# Editing a nanobody against a bacterial MIP18 family-like domain-containing protein

The target was a bacterial MIP18 family-like domain-containing protein.

Target sequence: MSETLEMKPASEEELREALYDVVDPELGIDVVNLGLIYGIHIDDSNVATIDMTLTSAACPLTDVIEDQAKSATDGLVSELRINWVWMPPWGPDKITDDGREQLRALGFNV

Starting nanobody, numbered sequentially along the chain: QVQLVESGGGLVQAEGSLRLSCLVSGDTDDKNTMGWYRQAPGKQREFVARILSYGRLNYADSVRGRFTISKDNSKKTLYLQMGSLQPEDTAVYYCRLRDSRSYWGQGTQVTVSS

Backbone model:
Amino acid sequence: MSETLEMKPASEEELREALYDVVDPELGIDVVNLGLIYGIHIDDSNVATIDMTLTSAACPLTDVIEDQAKSATDGLVSELRINWVWMPPWGPDKITDDGREQLRALGFNV
Amino acid sequence: QVQLVESGGGLVQAEGSLRLSCLVSGDTDDKNTMGWYRQAPGKQREFVARILSYGRLNYADSVRGRFTISKDNSKKTLYLQMGSLQPEDTAVYYCRLRDSRSYWGQGTQVTVSS
Repeated sequence: MSETLEMKPASEEELREALYDVVDPELGIDVVNLGLIYGIHIDDSNVATIDMTLTSAACPLTDVIEDQAKSATDGLVSELRINWVWMPPWGPDKITDDGREQLRALGFNV
Repeated sequence: QVQLVESGGGLVQAEGSLRLSCLVSGDTDDKNTMGWYRQAPGKQREFVARILSYGRLNYADSVRGRFTISKDNSKKTLYLQMGSLQPEDTAVYYCRLRDSRSYWGQGTQVTVSS
């Protein structure tokens, strides 16, 4: 039983849960609650591709977010890839109710 | 309202073992994810292990086979059993609980001497 962890591909739900660890460095809010995740795809080799966008405030931060995502999904997938997407354009309407509460607690008008 | 308090850290020799505890107080949602994270000096915090809301366990590759996460709902306590400890496991270990919000403990120091 010492190596009893399932040898099955990660699920979308597991990857989404891990992505709560990935934060926009300027806002301090996770990419899930900011509505930055446009898709989660897992192939037959357990390689995950995350379709992700940026807020207008996250200008040159892709490497930081990619590093966080790889660390957060360590042990779940054989490889993590970010597919940066710009359509549809991100807007504040994509922020979840929980994300809005966190932003309001920090003083943002959302 | 939710508070997490870690304990069980300390100084241990390489190849030793420690058991960390995280006591949860306050009202939490029935569906939550709990986990352990660590941060070594000058490094970013990294994931160690988690229990997802439906019970599946995840481990970072660096600890798989050496660490075991578990919880005891009757004691409202999350555990991390750490075995075969190495100096690179030296870090402050943090407990996390996520339901509708994310909660963190203040951390417990683990130091592994060679």

All structures and changes in binding described here were predicted by computation, and none was confirmed by measurement.

## CDR2, CDR3 and the target's acidic helix

Trial 1 made R50→Y and Y54→R in CDR2: predicted binding deteriorated versus the current lead, the starting nanobody. Binder R50 had packed against target A18 and formed a salt bridge with target D21, while binder Y54 had rested on target E13. The variant could not be placed reliably on the target. Tyrosine cannot replace the charge of R50, a plausible cost, although the two edits were not separated.

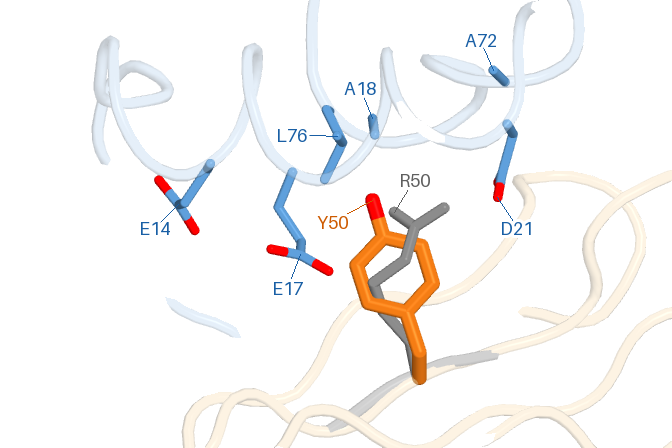
R50→Y overlaid on the earlier pose, with the old side chain gray, the new one orange, and target residues including A18 and D21 blue. Throughout, dashed lines are the polar contacts of just the one model drawn; the description keeps to bonds found in a majority of the models.

In trial 2, under R50→E, R98→W and S100→G, binding was predicted to be worse. In CDR3, R98 had paired with target E17 and leaned on target Y20, whereas S100 only grazed target D98. No dependable pose emerged. Removing two positive charges and putting a carboxylate near target D21 probably suited this acidic helix poorly.

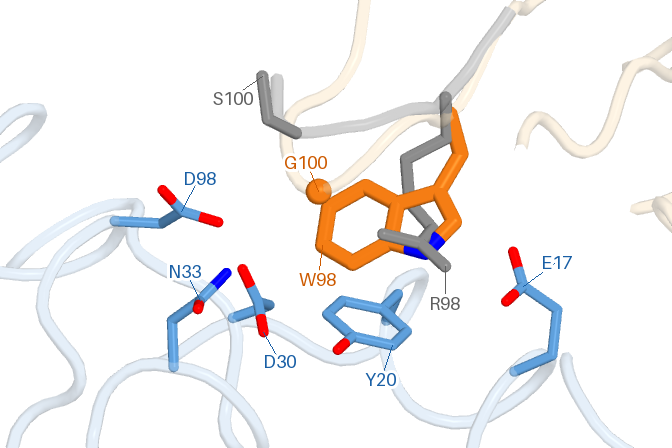
R98→W and S100→G on the earlier pose, near target E17, Y20 and D98.

In trial 3, the computed effect of R98→Y alone was reduced target engagement relative to the current lead. The binding position became uncertain. Tyrosine could in principle still lie against target Y20, but it offers no positive charge to target E17, which suggested that packing was only part of the arginine's contribution.

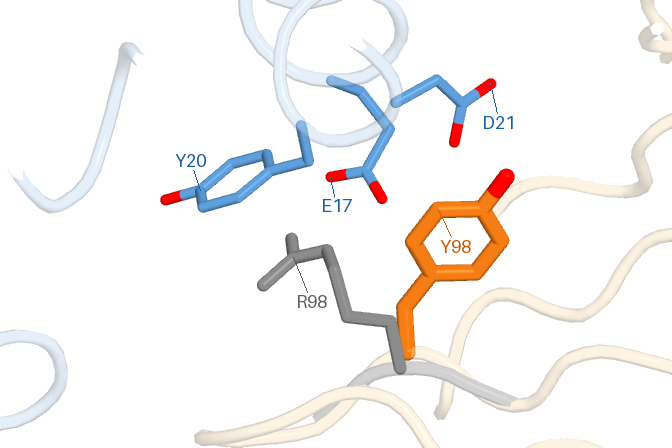
R98→Y on the earlier pose, with target E17, Y20 and D21.

## CDR1 at the edge of the interface

Trial 4 made T28→I: predicted binding improved greatly, and the variant became the current lead. Neither side chain at this CDR1 position touched the target steadily. Elsewhere, binder S53 gained backbone and side-chain hydrogen bonds to target E17, and binder R56 gained one to the backbone of target P9. Binder Y54 left target E13, and binder R98 lost its salt bridge to target E17. Isoleucine may have changed how the loops settled, but direct contacts did not explain the gain.

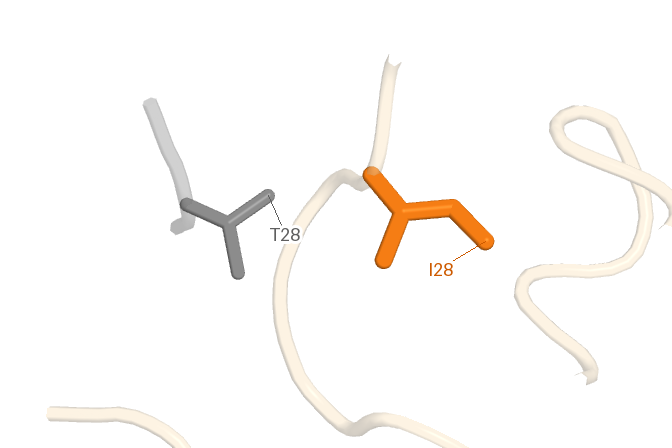
T28→I, with the old binder laid onto the new pose and no target residue close enough to draw.

## CDR2 and the target loops around P9 and L76

In trial 5, under L52→R and R56→Y, modelled binding was far worse. Binder L52 had packed against target E14, E17 and L76. Binder R56 had formed a salt bridge with target E14, touched target L76 and hydrogen-bonded to the target backbone at K8 and P9. The variant found no convincing pose. Tyrosine could hardly reproduce that arginine's network, though the loss of leucine packing may also have mattered.

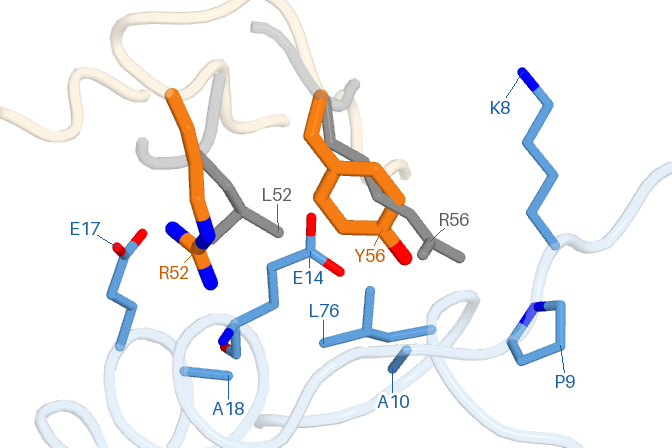
L52→R and R56→Y on the earlier pose, near target K8, P9, E14, E17 and L76.

In trial 6, Y59→L sharply reduced predicted engagement relative to the current lead. Binder Y59 had only brushed target D74 and G75, yet the leucine variant lacked a reliable pose. Such light contact did not account for the result; the ring may instead have supported the nanobody's own structure.

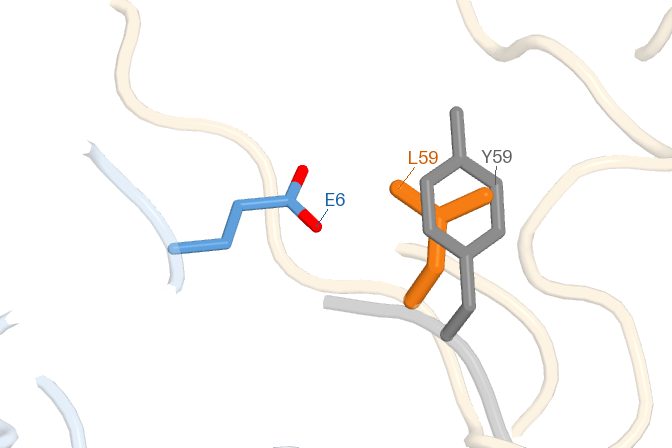
Y59→L, shown with target E6.

Trial 7 combined N58→E, S100→L and R101→K: computed binding deteriorated greatly versus the current lead. Binder N58 had hydrogen-bonded to the backbone of target D74 and packed against target L76. In CDR3, S100 had scarcely reached target D98, while R101 had paired with target E101. The new complex was too uncertain to interpret. Lysine preserved the charge at 101, making a glutamate near target D74 a reasonable but unproven suspect.

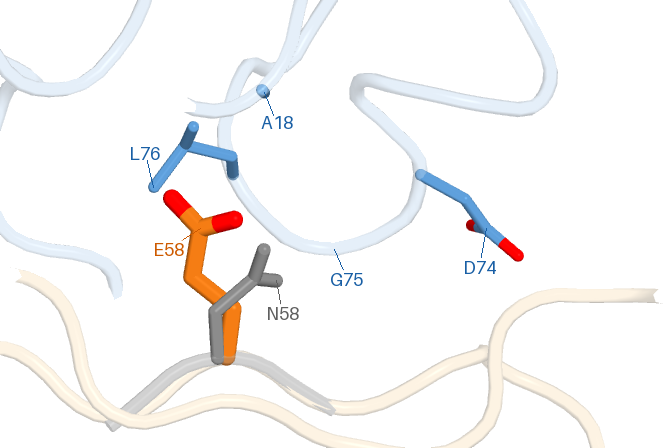
N58→E on the earlier pose, beside target D74, G75 and L76.

In trial 8, under R50→I and N58→L, binding was expected to be far worse. In the current lead, binder R50 hydrogen-bonded to the backbone of target A72 as well as contacting target A18 and D21. No trustworthy pose remained after the edits. Hydrocarbon side chains can pack, but they cannot supply the salt bridge or side-chain hydrogen bonds that probably helped position CDR2.

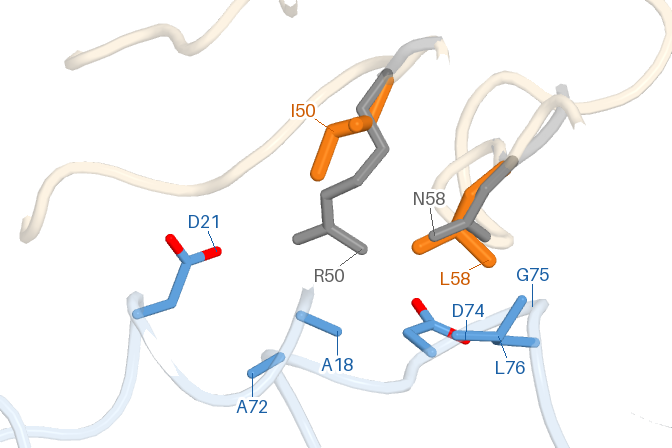
R50→I and N58→L on the earlier pose, near target D21, A72, D74 and L76.

In trial 9, the effect of S53→D was a large drop in predicted engagement. Binder S53 had hydrogen-bonded to target E17, whereas the aspartate made no lasting contact, plausibly because the two carboxylates repelled each other. Binder L52 and R56 also lost their packing against target L76, and R56 lost its bond to target P9. Target E17 gained packing from binder T33 and a salt bridge from binder R98, which did not compensate.

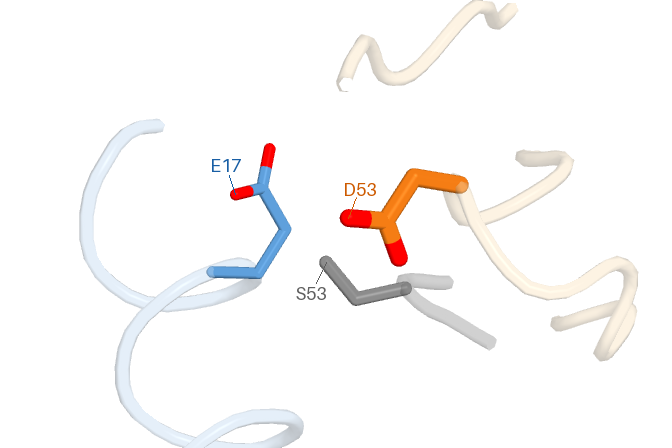
S53→D, shown with target E17.

Trial 10 made N58→Y: modelled binding deteriorated severely versus the current lead. The variant had no well-defined position on the target. The binder's small amide had fitted against target D74 and L76, and a bulky ring may have been unable to do so. This agreed with the glutamate and leucine variants, but here position 58 was tested alone.

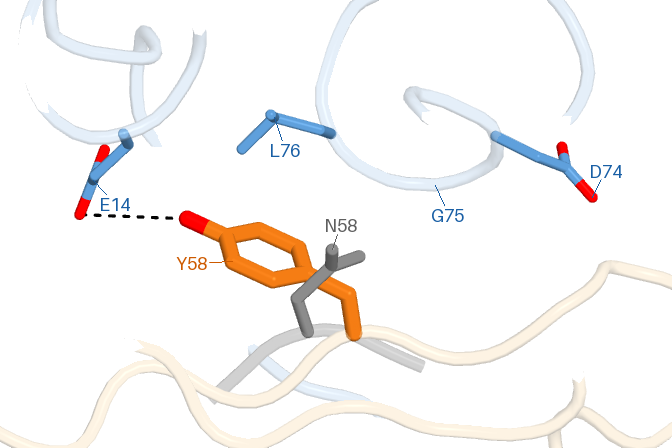
N58→Y, with target E14, D74, G75 and L76.

In trial 11, under N32→Y, L52→F and Y54→S, predicted binding was better, and all three edits entered the current lead. Binder F52 covered target E14, E17 and L76 as leucine had, but with a broader surface. Binder S54 hydrogen-bonded to target E14, where tyrosine had made no stable contact. CDR1 position 32 had no steady partner before or after.

Around target E17, binder R98 gained packing and a salt bridge, binder T33 exchanged a hydrogen bond for packing, and binder S53 lost its hydrogen bonds. Those S53 bonds therefore seemed dispensable. Either CDR2 edit could have helped, but none of the three could be credited separately.

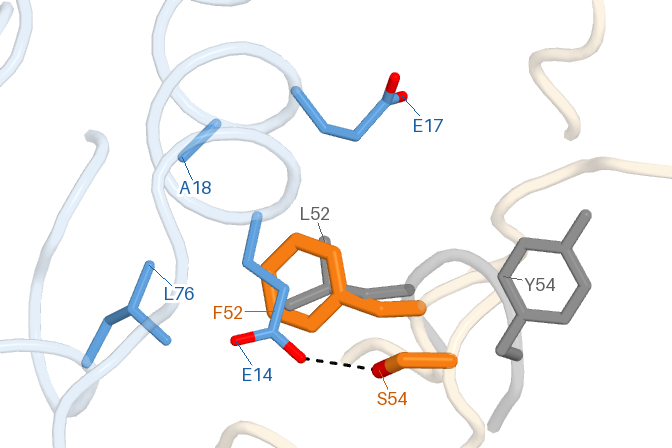
L52→F and Y54→S, with target E14, E17, A18 and L76.

In trial 12, L57→E reduced computed engagement relative to the current lead. Binder L57 had just skimmed target E6, and glutamate found no consistent partner. Extra negative charge near an acidic target may have been unfavorable, but the contacts themselves explained little.

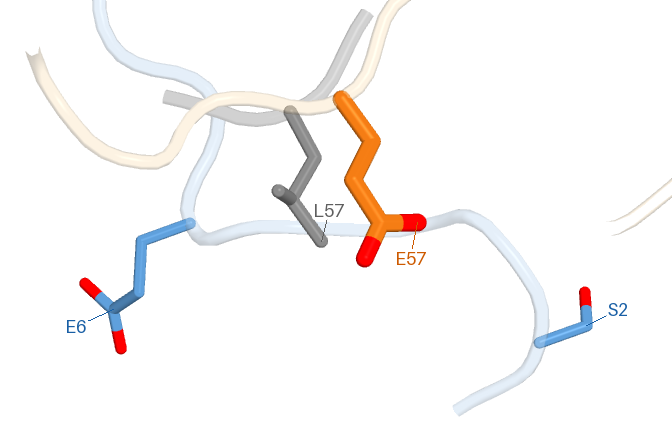
L57→E, with target S2 and E6.

## The binder's basic residues facing target E14, E17 and D21

Trial 13 paired D30→A with R96→K: predicted binding improved, and both edits were carried into the current lead. In CDR3, K96 kept the salt bridge that arginine had made with target D21. In CDR1, neither D30 nor A30 held a target contact, so the contacts did not explain the gain. Removing an acid might have eased long-range repulsion, or lysine might have fitted better.

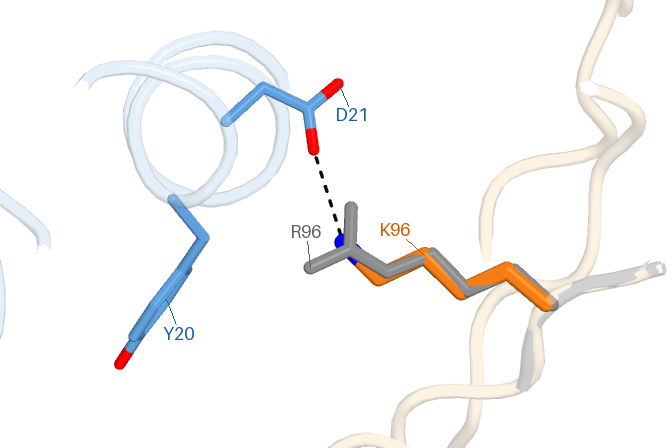
R96→K, with target Y20 and D21.

In trial 14, under F52→P, R56→G and S100→P, modelled binding was far worse. The edits removed the binder ring lying against target E14, E17 and L76, together with the arginine that reached target K8, P9 and E14. Binder S100 had made only glancing contact. No credible pose was found, and the prolines and glycine may also have altered the shapes of the loops.

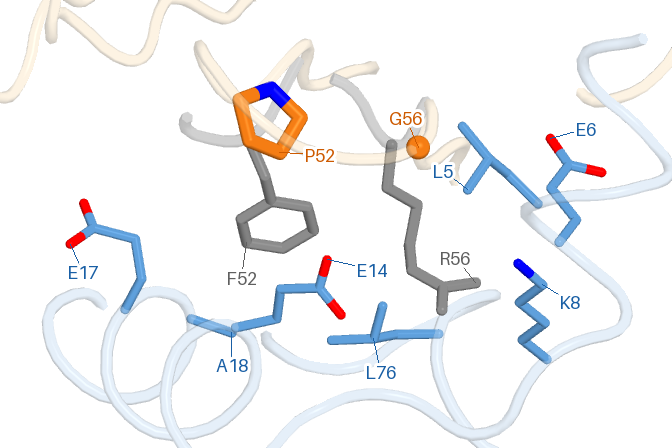
F52→P and R56→G on the earlier pose, near target K8, E14, E17 and L76.

In trial 15, the joint effect of T33→A, R50→N and R98→M was greatly reduced predicted engagement. Binder T33 had packed against target E17, and binder R50 had contacted target A18, D21 and A72. Binder R98 had lain against target E17 and Y20, forming a salt bridge with the former and a hydrogen bond with the latter. The variant could not be positioned with confidence, plausibly because both arginines had become neutral residues.

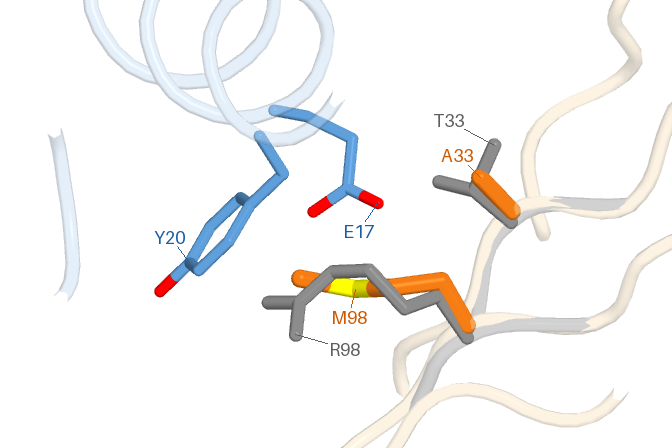
T33→A and R98→M on the earlier pose, beside target E17 and Y20.

Trial 16 made R98→G: computed binding deteriorated steeply versus the current lead. Glycine left no side chain to meet target E17 or Y20, and no reliable complex emerged. This single edit pointed to binder R98 as an anchor, although added flexibility in CDR3 may have contributed.

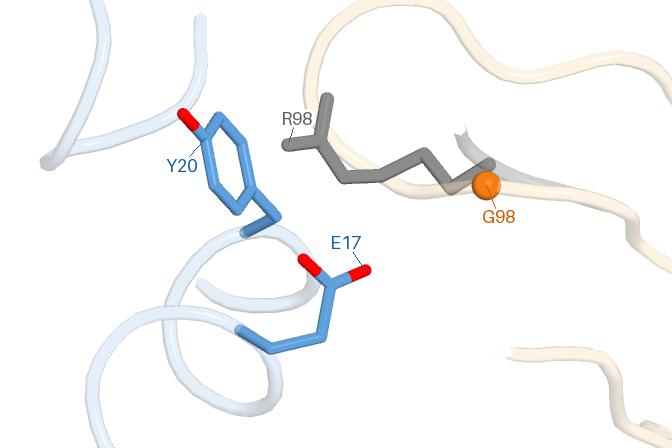
R98→G on the earlier pose, with target E17 and Y20.

In trial 17, under R98→Y, now applied to a later lead than in trial 3, binding was predicted to be worse. This time a pose was retained. Binder Y98 packed against target Y20 but lacked arginine's hydrogen bond to it and its contacts with target E17.

Binder T33 switched from packing to hydrogen bonding with target E17, binder F52 reached target A18, and binder S53 bonded to target E13. Meanwhile, binder N58 and D61 lost packing against target L76 and D74, respectively. The ring appeared to do part of arginine's job, consistent with a smaller setback than glycine's.

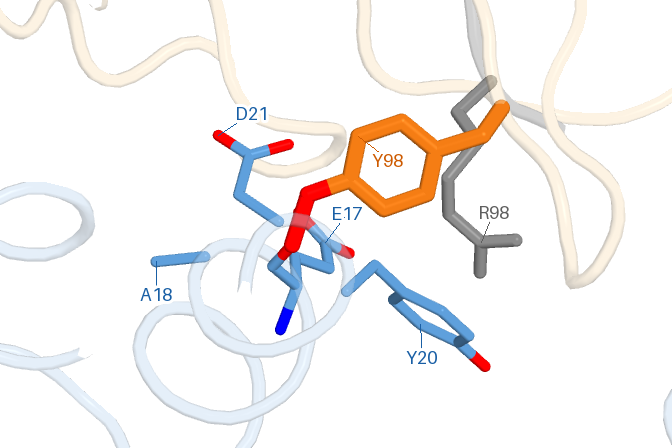
R98→Y, with target E17, A18, Y20 and D21.

In trial 18, F52→N with R98→I strongly reduced modelled engagement relative to the current lead. The binder's placement was unresolved. Asparagine offered less surface than phenylalanine to target E14, E17 and L76, and isoleucine could form neither the salt bridge to target E17 nor the hydrogen bond to target Y20. Either loss could have been responsible.

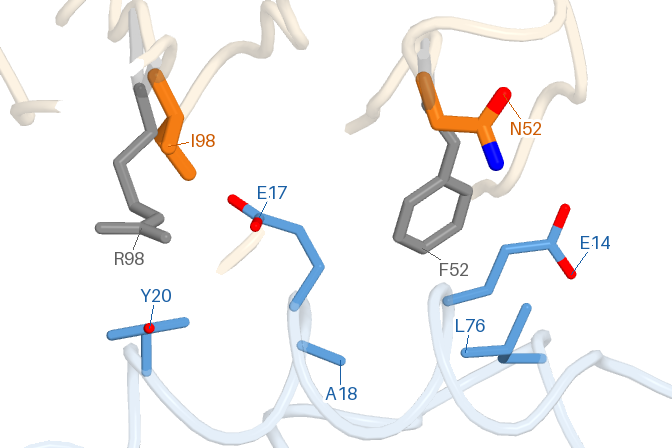
F52→N and R98→I on the earlier pose, near target E14, E17, Y20 and L76.

Trial 19 made R50→K and R56→Y: predicted binding deteriorated greatly versus the current lead, and no dependable pose was obtained. Lysine kept a positive charge for target D21 but might not also have reached the backbone of target A72. Tyrosine removed the charge facing target E14, as in trial 5, so whether lysine alone would be tolerated remained open.

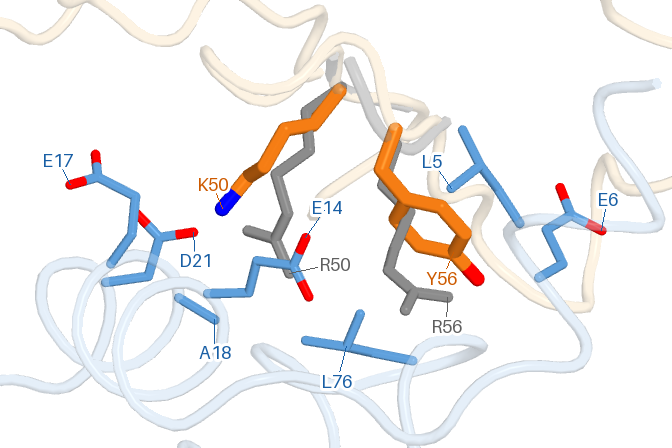
R50→K and R56→Y on the earlier pose, near target E14, A18, D21 and L76.

## The whole interface

The best design came from trial 13 and carried T28→I, D30→A, N32→Y, L52→F, Y54→S and R96→K. It was predicted to bind far better than the starting nanobody, through a confidently modelled interface.

Final sequence: QVQLVESGGGLVQAEGSLRLSCLVSGDIDAKYTMGWYRQAPGKQREFVARIFSSGRLNYADSVRGRFTISKDNSKKTLYLQMGSLQPEDTAVYYCKLRDSRSYWGQGTQVTVSS

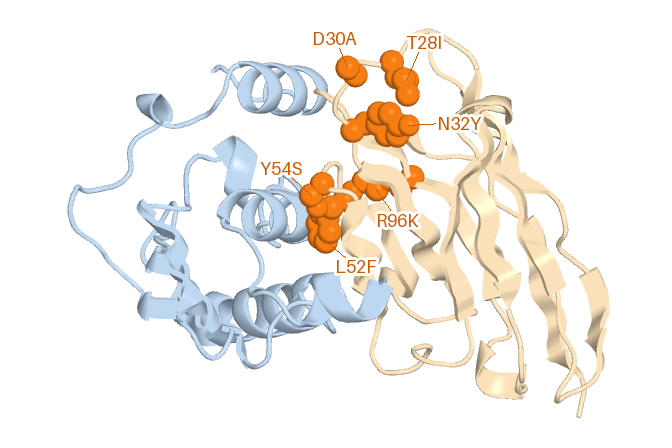
The final complex, with the target pale blue, the binder pale orange and the side chains that differ from the start as orange spheres.

The predictions favored a binder that met the target's acidic helix with positive side chains: R56 for target E14, R98 for target E17, and R50 plus lysine or arginine at 96 for target D21. R50, R56 and R98 each combined charge with packing and hydrogen bonding. Around them, the favored binder residues were a hydrophobic phenylalanine or leucine at 52, a small polar asparagine at 58 and tyrosine at 59. Serine at 54 added a hydrogen bond, though it was never tested alone. Isoleucine at 28 gave the only isolated predicted gain, apparently indirectly.

Further modelled contacts, whose individual worth was not tested, included salt bridges from binder K31, R64 and R101 to target E13, E6 and E101, respectively. Binder T33, Y37 and D61 likewise met target E17, D21 and D74.

The predictions disfavored variants that replaced the binder's arginines at 50, 56 or 98, introduced acids at 50, 53, 57 or 58, put a bulky ring at 58, or exchanged the ring at 59 for leucine. Variants with a polar residue or proline at 52 also fared poorly, although the evidence at 50, 52 and 56, and for the acid at 58, came only from combined edits.